Side-chain replacements in an antibody Fv against a LysR substrate-binding domain

The starting design was an antibody Fv, modelled against a LysR family substrate-binding domain-containing protein from Bacillaceae. Every structure and every change in binding described here was predicted by computation, not measured.

Target sequence: MAKYCGLEYKTLWTQPHCIILHQDHPLADRTSINISELAHDSFVMLDREEAPPGYDLLLAACSNHGFSPNLVSTALRIEAVYIMVDAEIGITILPKYLQLYAPPTLRFINIEGDDLAIDVLASWKKINKNPSLSLFIEELEMLHSLINN

Starting design: VH: EVQLQESGPSLVKPSQTLSLTCSVTGDSLSVKLLSWIRKFPGNKLEYMGYILLDTFINYHPSLKSRISITRDTSKNQYYLQLNSVTTEDTATYYCASRSSSVWGAGTTVTVSS VL: DIVLTQSPATLSVTPGDSVSLSCRASQSVSYKFHWYQQKSHESPRLLIKYVSKLMSGIPSRFSGSGSGTDFTLSINSVETEDFGMYFCQQNLRNSITFGGGTKLEIK

The predicted pose of the binder on its target:
Amino acid sequence: MAKYCGLEYKTLWTQPHCIILHQDHPLADRTSINISELAHDSFVMLDREEAPPGYDLLLAACSNHGFSPNLVSTALRIEAVYIMVDAEIGITILPKYLQLYAPPTLRFINIEGDDLAIDVLASWKKINKNPSLSLFIEELEMLHSLINN
Amino acid sequence: EVQLQESGPSLVKPSQTLSLTCSVTGDSLSVKLLSWIRKFPGNKLEYMGYILLDTFINYHPSLKSRISITRDTSKNQYYLQLNSVTTEDTATYYCASRSSSVWGAGTTVTVSS
Amino acid sequence: DIVLTQSPATLSVTPGDSVSLSCRASQSVSYKFHWYQQKSHESPRLLIKYVSKLMSGIPSRFSGSGSGTDFTLSINSVETEDFGMYFCQQNLRNSITFGGGTKLEIK
Repeated sequence: MAKYCGLEYKTLWTQPHCIILHQDHPLADRTSINISELAHDSFVMLDREEAPPGYDLLLAACSNHGFSPNLVSTALRIEAVYIMVDAEIGITILPKYLQLYAPPTLRFINIEGDDLAIDVLASWKKINKNPSLSLFIEELEMLHSLINN
Repeated sequence: EVQLQESGPSLVKPSQTLSLTCSVTGDSLSVKLLSWIRKFPGNKLEYMGYILLDTFINYHPSLKSRISITRDTSKNQYYLQLNSVTTEDTATYYCASRSSSVWGAGTTVTVSS
Repeated sequence: DIVLTQSPATLSVTPGDSVSLSCRASQSVSYKFHWYQQKSHESPRLLIKYVSKLMSGIPSRFSGSGSGTDFTLSINSVETEDFGMYFCQQNLRNSITFGGGTKLEIK
């Protein structure tokens, strides 16, 4: 459980990411891609304000693989990101569940090594005065388990 | 199918602003990314820039201080504005749709006194 | 800027000949490398996308290859409709540049 000053956290589940690129991309028929293979690609992403953990995770993953991504644009909405990827302006990396909203021309490819996952956290004050909090957290964990089975 | 057609003046004086229009007919919704490219005398091509949505634009760095690309969805038109032209801006100007792989016929602009 | 140098500047051939057009980059470029054709009195058209992907409607006698700094457009058995200008284009990190062109003409 991650702890910051005055707050407690619980990891509820982990959200894996995938690489999203246009069907004409040279890597489009791969089942998995190593991040280092993307060093020459341009990237489009959700704005950091919209998705801080995913944005920062991408930067760190690229750095750990020896490059800084060429971030050519950000957007506030997933639909705009998909439009830019479909226009072949760049590629993106997003949680896998978002493929439900993507145009059919896009491909969703696994990341080799599974080192791009974001923990979904619940956070509360260290001194918890609401006795229903534990029950609420249990409901979230149960719902997540049901959706992903 | 989509068709693109450039229009505007064929002669512009130095220091003036060149303004061109790209009109889209046919399946206009298929045009998502619209580019401007020019061909100089001597057959050299230069990619000037593109627009995707009203707010996402990319310009050639050498033109960034004097180029503007805009659109009007209600008229199915895209616009190129190039300020402070010189004789070196004499070229044939094309608009092109990347998503449709279609180019306009081009319009030749001469910059001369 | 990345400079693309096309050679030869002019290539004179007889229909039926097989030819190769060269494009050399001043530094290593990405897979976002394309070939365009422009016939007399026509607009340019995209022939080959991403080094080697032939666009729909382009005859199979056209092919592309290369990587890094050296790229080639090949035409097996040139036909009379193939004469015109050929341009390479690269796009590394949204820095888009074109080559100076190769004129393919009848001998």

Residues are numbered sequentially along each chain, not by an antibody convention, and binder residues are labelled heavy or light. The heavy chain covered a hydrophobic patch formed by the target's helical Ile83, Met84 and Ala87 and the nearby loop residue Ile89. The light chain faced more polar loops, running through target Asp24 to Pro26, Ala39 to Asp41, Asn70 and Glu88. Each mutant was made from, and compared with, the best design so far, called the baseline.

Tyrosine in place of heavy Leu52 left the Fv a far weaker predicted binder. This CDR-H2 leucine had nestled against target Ile83, Met84, Ala87 and Ile89. The mutant could not be placed reliably on the target, so its contacts were unknown, but a larger, rigid ring plausibly did not fit where the branched leucine had.

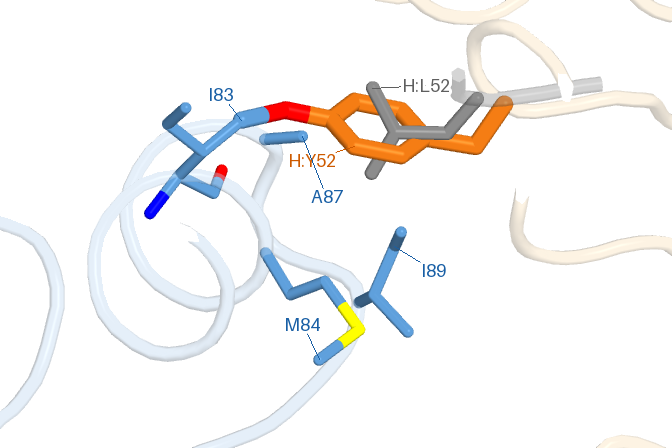
Tyrosine in place of heavy Leu52, with the old side chain gray, the new one orange, and target Ile83, Met84, Ala87 and Ile89 blue. Each close-up shows one of several predicted models, with close polar atoms joined by dashes; the text follows the consensus of the predictions, so the two can differ.

Predicted binding with leucine in place of light Arg93 held about level. In CDR-L3, the arginine had hydrogen-bonded to the backbone of target Ala39 and rested against Asn70. Leucine kept only the Asn70 contact, suggesting that neither the charge nor that hydrogen bond contributed much. The baseline was unchanged.

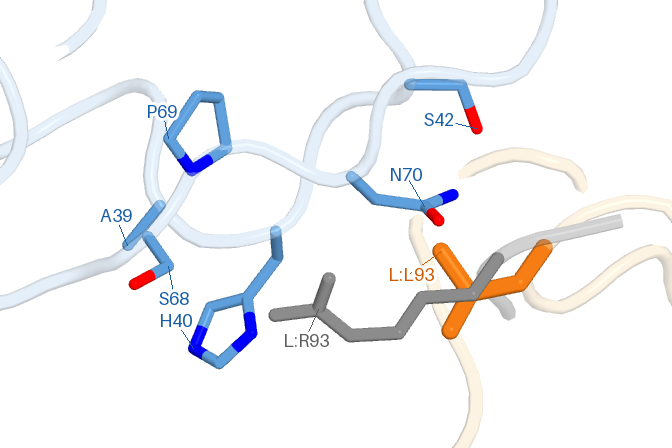
Leucine in place of light Arg93, near target Ala39, His40 and Asn70.

Against the baseline, histidines in place of light Lys53 and light Arg93 likely tied on computed binding. Light His53, in CDR-L2, touched target Asp24 as the lysine had. Light His93 stayed against target Asn70 and exchanged the Ala39 hydrogen bond for bonds to Ser42 and Asn70. One polar arrangement seemed as useful as the other, and neither replacement was kept.

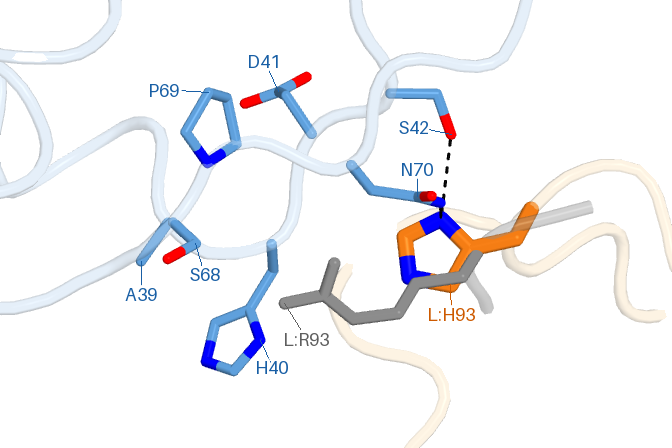
Histidine in place of light Arg93, near target Ala39, Ser42 and Asn70.

For modelled binding, phenylalanines in place of heavy Leu33 and heavy Leu52 were very harmful. Heavy Phe52 reached the same target residues as the leucine, but heavy Phe33, in CDR-H1, kept target Ile89 and lost Ala87, while heavy Tyr50 came off Ile89. The rings may have crowded the patch, although their separate effects were unknown. Hydrophobicity alone was apparently not enough.

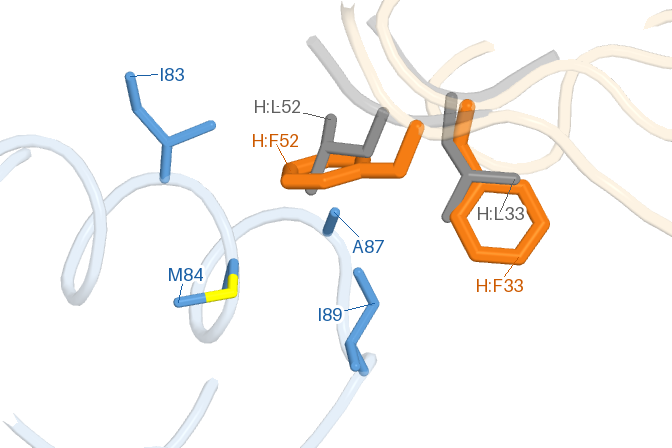
Phenylalanines in place of heavy Leu33 and Leu52, with target Ile83, Met84, Ala87 and Ile89.

With tyrosine in place of heavy Leu33 and glutamine in place of light Tyr50, predicted binding was worse. Heavy Tyr33 only grazed target Ala87 and Ile89, where leucine had packed. Light Tyr50, in CDR-L2, had lain against target Asp24 and Pro26 and hydrogen-bonded to Glu88, whereas glutamine scarcely reached the surface. Light Tyr31 also lost its hydrogen bonds to target His25 and Asp41. New bonds to the target backbone elsewhere apparently did not compensate, and either replacement could have been responsible.

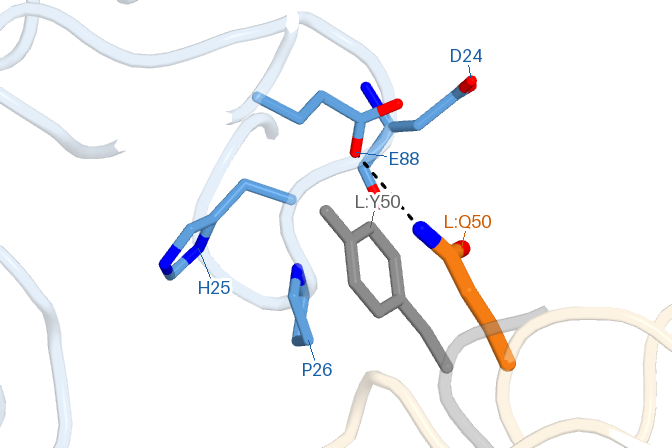
Glutamine in place of light Tyr50, near target Asp24, Pro26 and Glu88.

Here is what leucine in place of heavy Thr55 did: it raised predicted affinity. The CDR-H2 threonine had made no lasting contact, while leucine reached Ala80 and Ile83 on the target helix. Elsewhere, light Lys32 gained a hydrogen bond to the backbone of target Glu88, and heavy Phe56 left target Met84. The longer, nonpolar side chain probably helped by burying more of the helix surface. This mutant became the baseline.

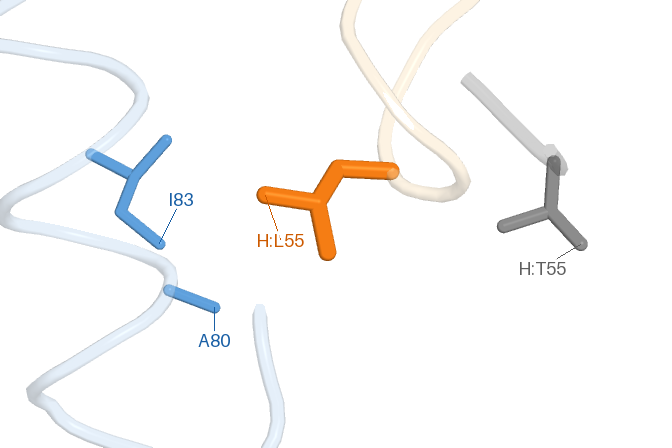
Leucine in place of heavy Thr55, beside target Ala80 and Ile83, with the old binder laid onto the new pose.

Phenylalanine in place of heavy Tyr50, together with glycine in place of heavy Leu55, left a weaker predicted binder. Neither new CDR-H2 residue held a steady contact, so their packing against target Ile89, Ala80 and Ile83 disappeared. Heavy Leu52 also lost target Ile83 and Ala87. Glycine has no side chain to bury and may have loosened the loop, though its effect was not isolated.

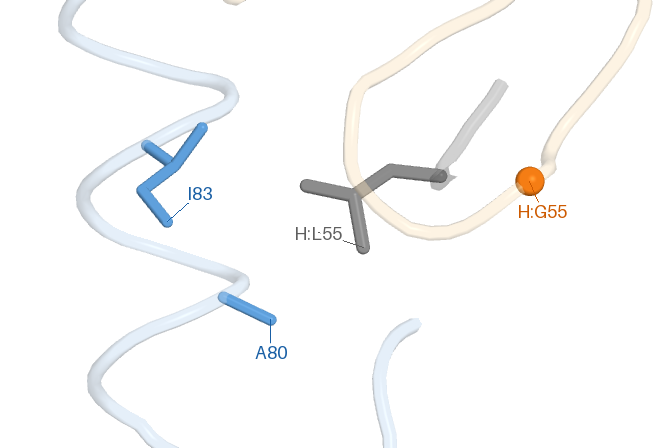
Glycine in place of heavy Leu55, with target Ala80 and Ile83.

Computed binding with glutamine in place of heavy Leu52 and lysine in place of heavy Arg98 worsened sharply. In the baseline, this CDR-H3 arginine had hydrogen-bonded to the backbone of target Ala87, in the patch covered by the leucine. No dependable pose emerged for the mutant. Burying a polar amide among hydrophobic residues would be costly, but the lysine may also have contributed.

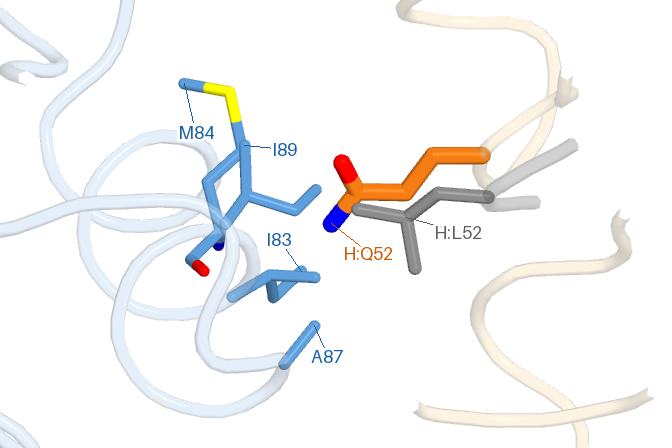
Glutamine in place of heavy Leu52, with target Ile83, Met84, Ala87 and Ile89.

Against the baseline, asparagine in place of light Tyr50 likely tied on predicted binding. The tyrosine had covered target Asp24, His25, Pro26 and Glu88 and hydrogen-bonded to Glu88. Asparagine bonded instead to the backbone of Asp24, and light Tyr31 lost its hydrogen bonds. The contacts did not explain why so much could be shed so cheaply. Tyrosine stayed in the baseline.

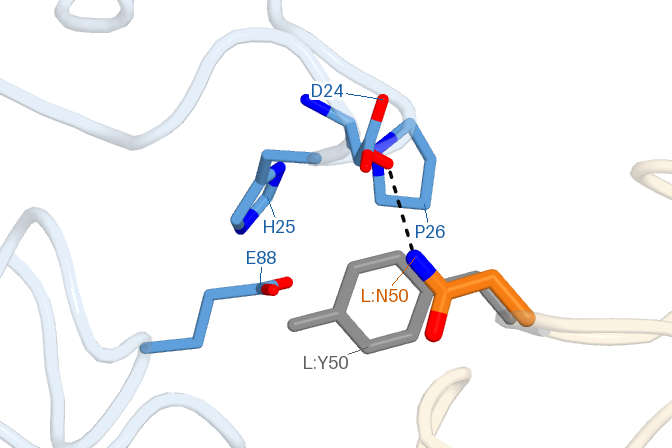
Asparagine in place of light Tyr50, near target Asp24, His25, Pro26 and Glu88.

For predicted binding, alanine in place of light Ser30 with tyrosine in place of light Arg93 was beneficial. The CDR-L1 serine had only brushed target His40, and in this baseline the arginine touched just Asn70. Both new residues packed against His40, and the tyrosine also kept Asn70 and hydrogen-bonded to the Ala39 backbone. Light Leu92 joined them at His40, while light Lys32 formed a salt bridge with target Asp41. Enclosing the histidine was a plausible source of the gain, and both replacements were carried forward.

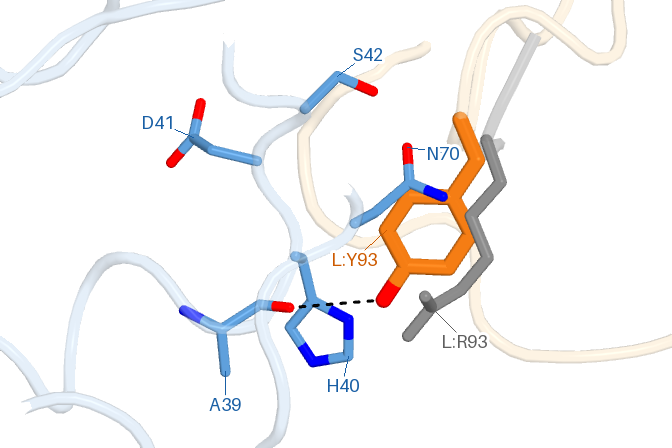
Tyrosine in place of light Arg93, near target Ala39, His40 and Asn70.

With leucine in place of heavy Phe56, modelled binding was essentially unaffected. The CDR-H2 ring had touched target Val72, Ser73 and Ile89, and leucine retained Ser73 and Ile89. A smaller hydrophobic side chain seemed sufficient here, but it offered no advantage, so phenylalanine remained.

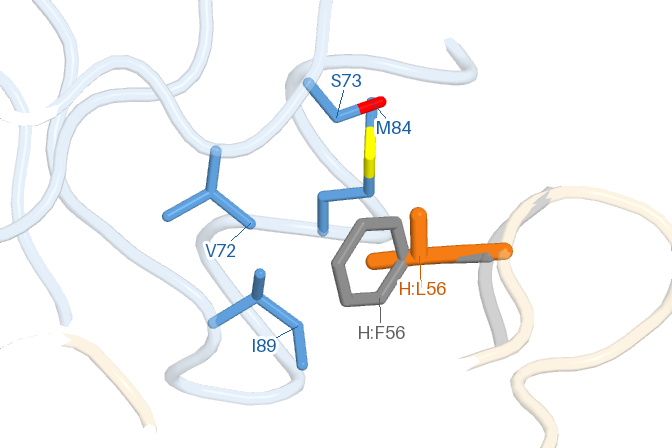
Leucine in place of heavy Phe56, with target Val72, Ser73 and Ile89.

Here is what proline in place of heavy Leu55 and arginine in place of light Lys49 did: they lowered expected affinity. The arginine, a framework residue, preserved the lysine's salt bridges to target Asp24 and Glu88, whereas proline gave up the packing against target Ala80 and Ile83. That made proline the likelier cause, in keeping with the glycine mutant, though neither replacement was tested alone.

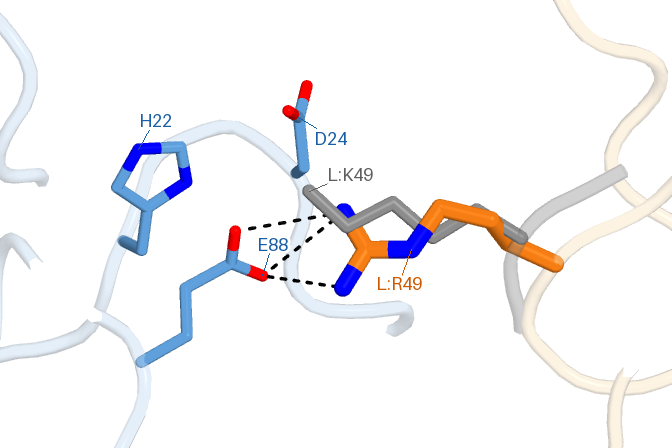
Arginine in place of light Lys49, near target His22, Asp24 and Glu88.

Proline in place of heavy Leu52 and lysine in place of heavy Arg98 left the Fv a much weaker binder in the prediction. Of the leucine's patch, proline merely skimmed target Ile89, and lysine did not reproduce the hydrogen bond to Ala87. Heavy Leu55 also came away from target Ala80 and Ile83. Proline restricts the backbone and may have reshaped CDR-H2, although the lysine's share remained unknown.

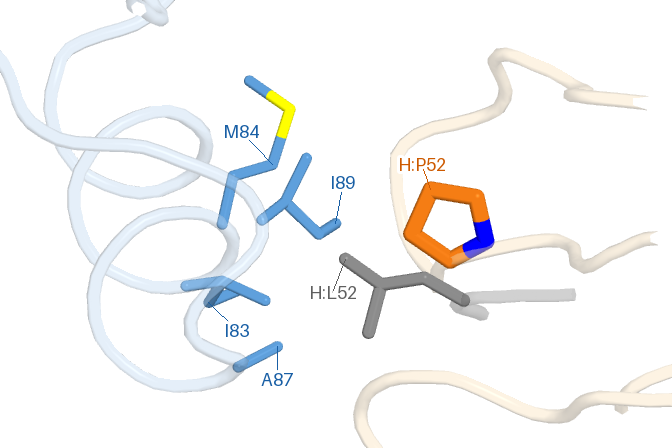
Proline in place of heavy Leu52, with target Ile83, Met84, Ala87 and Ile89.

Predicted binding with isoleucine in place of light Tyr93 worsened. Isoleucine kept target Asn70 but lost the His40 packing and the Ala39 hydrogen bond, and the salt bridge from light Lys32 to target Asp41 also went. This single replacement showed that the tyrosine itself mattered, probably because its long, flat side chain reached His40 where a short, branched one did not.

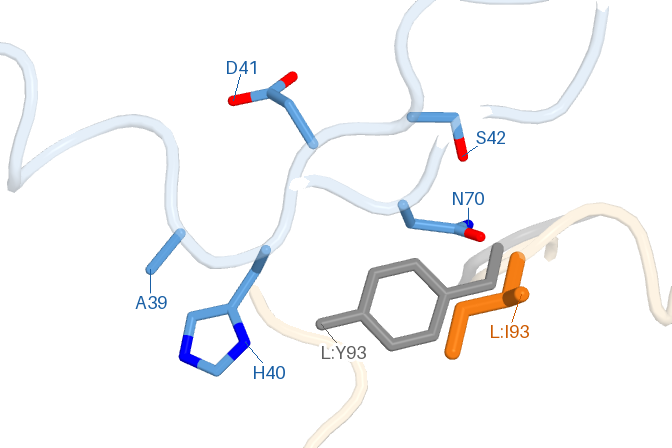
Isoleucine in place of light Tyr93, near target Ala39, His40 and Asn70.

Against the baseline, isoleucine in place of light Lys53 with arginine in place of light Tyr93 likely lost on computed binding. Isoleucine still touched target Asp24 but could not form the salt bridge that lysine made in this baseline. Arginine kept only target Asn70, and light Leu92 also left His40. Uncovering the histidine fitted the previous result, though the missing salt bridge could have mattered too.

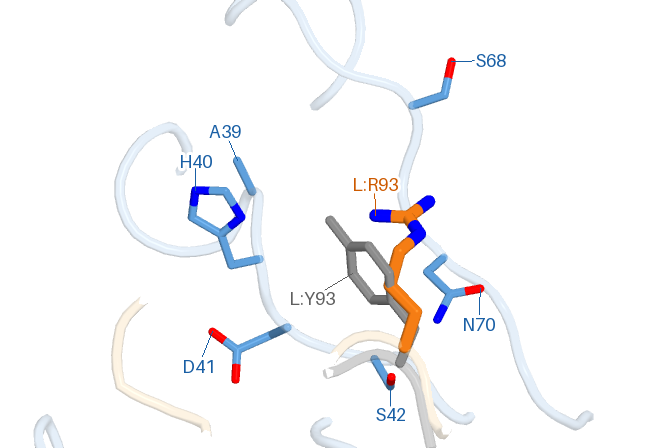
Arginine in place of light Tyr93, near target Ala39, His40 and Asn70.

For modelled binding, phenylalanines in place of heavy Tyr50 and light Lys32 were beneficial. Heavy Phe50 lay against target Ile89 as the tyrosine had. In CDR-L1, light Phe32 gave up the salt bridge to target Asp41 but packed against both Asp41 and His40. Light Leu92 left His40, and light Tyr93 lost its bond to target Ala39. The new ring beside the histidine may have outweighed these losses, but the gain belonged to the pair, and both were kept.

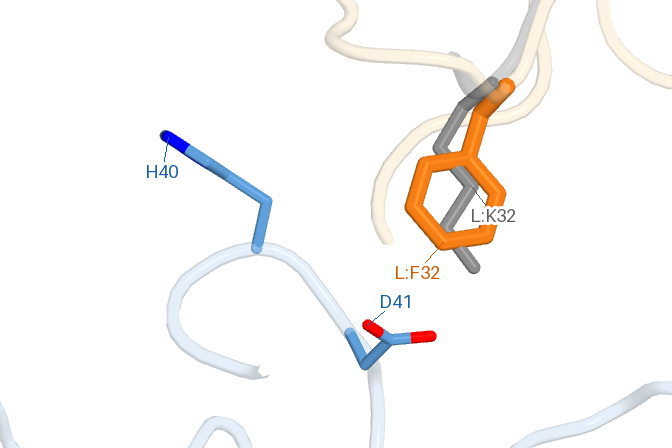
Phenylalanine in place of light Lys32, beside target His40 and Asp41.

That mutant was the best design overall, with a confidently modelled interface and far better predicted binding than the start. It carried heavy Phe50 and Leu55 together with light Ala30, Phe32 and Tyr93.

Final design: VH: EVQLQESGPSLVKPSQTLSLTCSVTGDSLSVKLLSWIRKFPGNKLEYMGFILLDLFINYHPSLKSRISITRDTSKNQYYLQLNSVTTEDTATYYCASRSSSVWGAGTTVTVSS VL: DIVLTQSPATLSVTPGDSVSLSCRASQSVAYFFHWYQQKSHESPRLLIKYVSKLMSGIPSRFSGSGSGTDFTLSINSVETEDFGMYFCQQNLYNSITFGGGTKLEIK

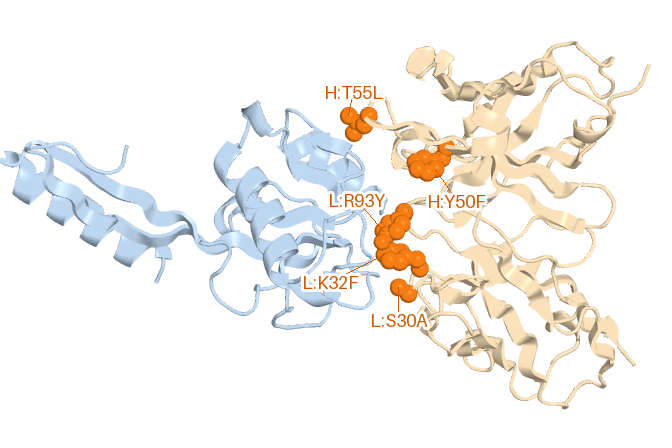
The whole final complex, with the target pale blue, the binder pale orange and the side chains that differ from the start as orange spheres.

On the heavy chain, the predictions favored well-fitted nonpolar side chains over target Ala80, Ile83, Met84, Ala87 and Ile89. Heavy Leu52 appeared central, and heavy Leu55 extended the cover along the helix, while heavy position 56 accepted phenylalanine or leucine. Every mutant that replaced heavy Leu52, whether with an aromatic residue, glutamine or proline, fared far worse, though only tyrosine was tested alone. Rings at heavy 33, glycine or proline at heavy 55 and lysine at heavy 98 appeared only in losing pairs, which argued more tentatively for avoiding them.

On the light chain, the predictions favored packing around target His40, with tyrosine at position 93 accompanied by Ala30 and Phe32. Isoleucine at light 93 was a step back, and leucine or histidine there showed no advantage over arginine. Light Lys49 and Lys53 remained as positive partners for the acidic patch at target Asp24 and Glu88, although their necessity was not isolated, and light position 50 tolerated asparagine. Overall, the predictions favored keeping the helix patch and His40 closely covered over preserving any particular hydrogen bond.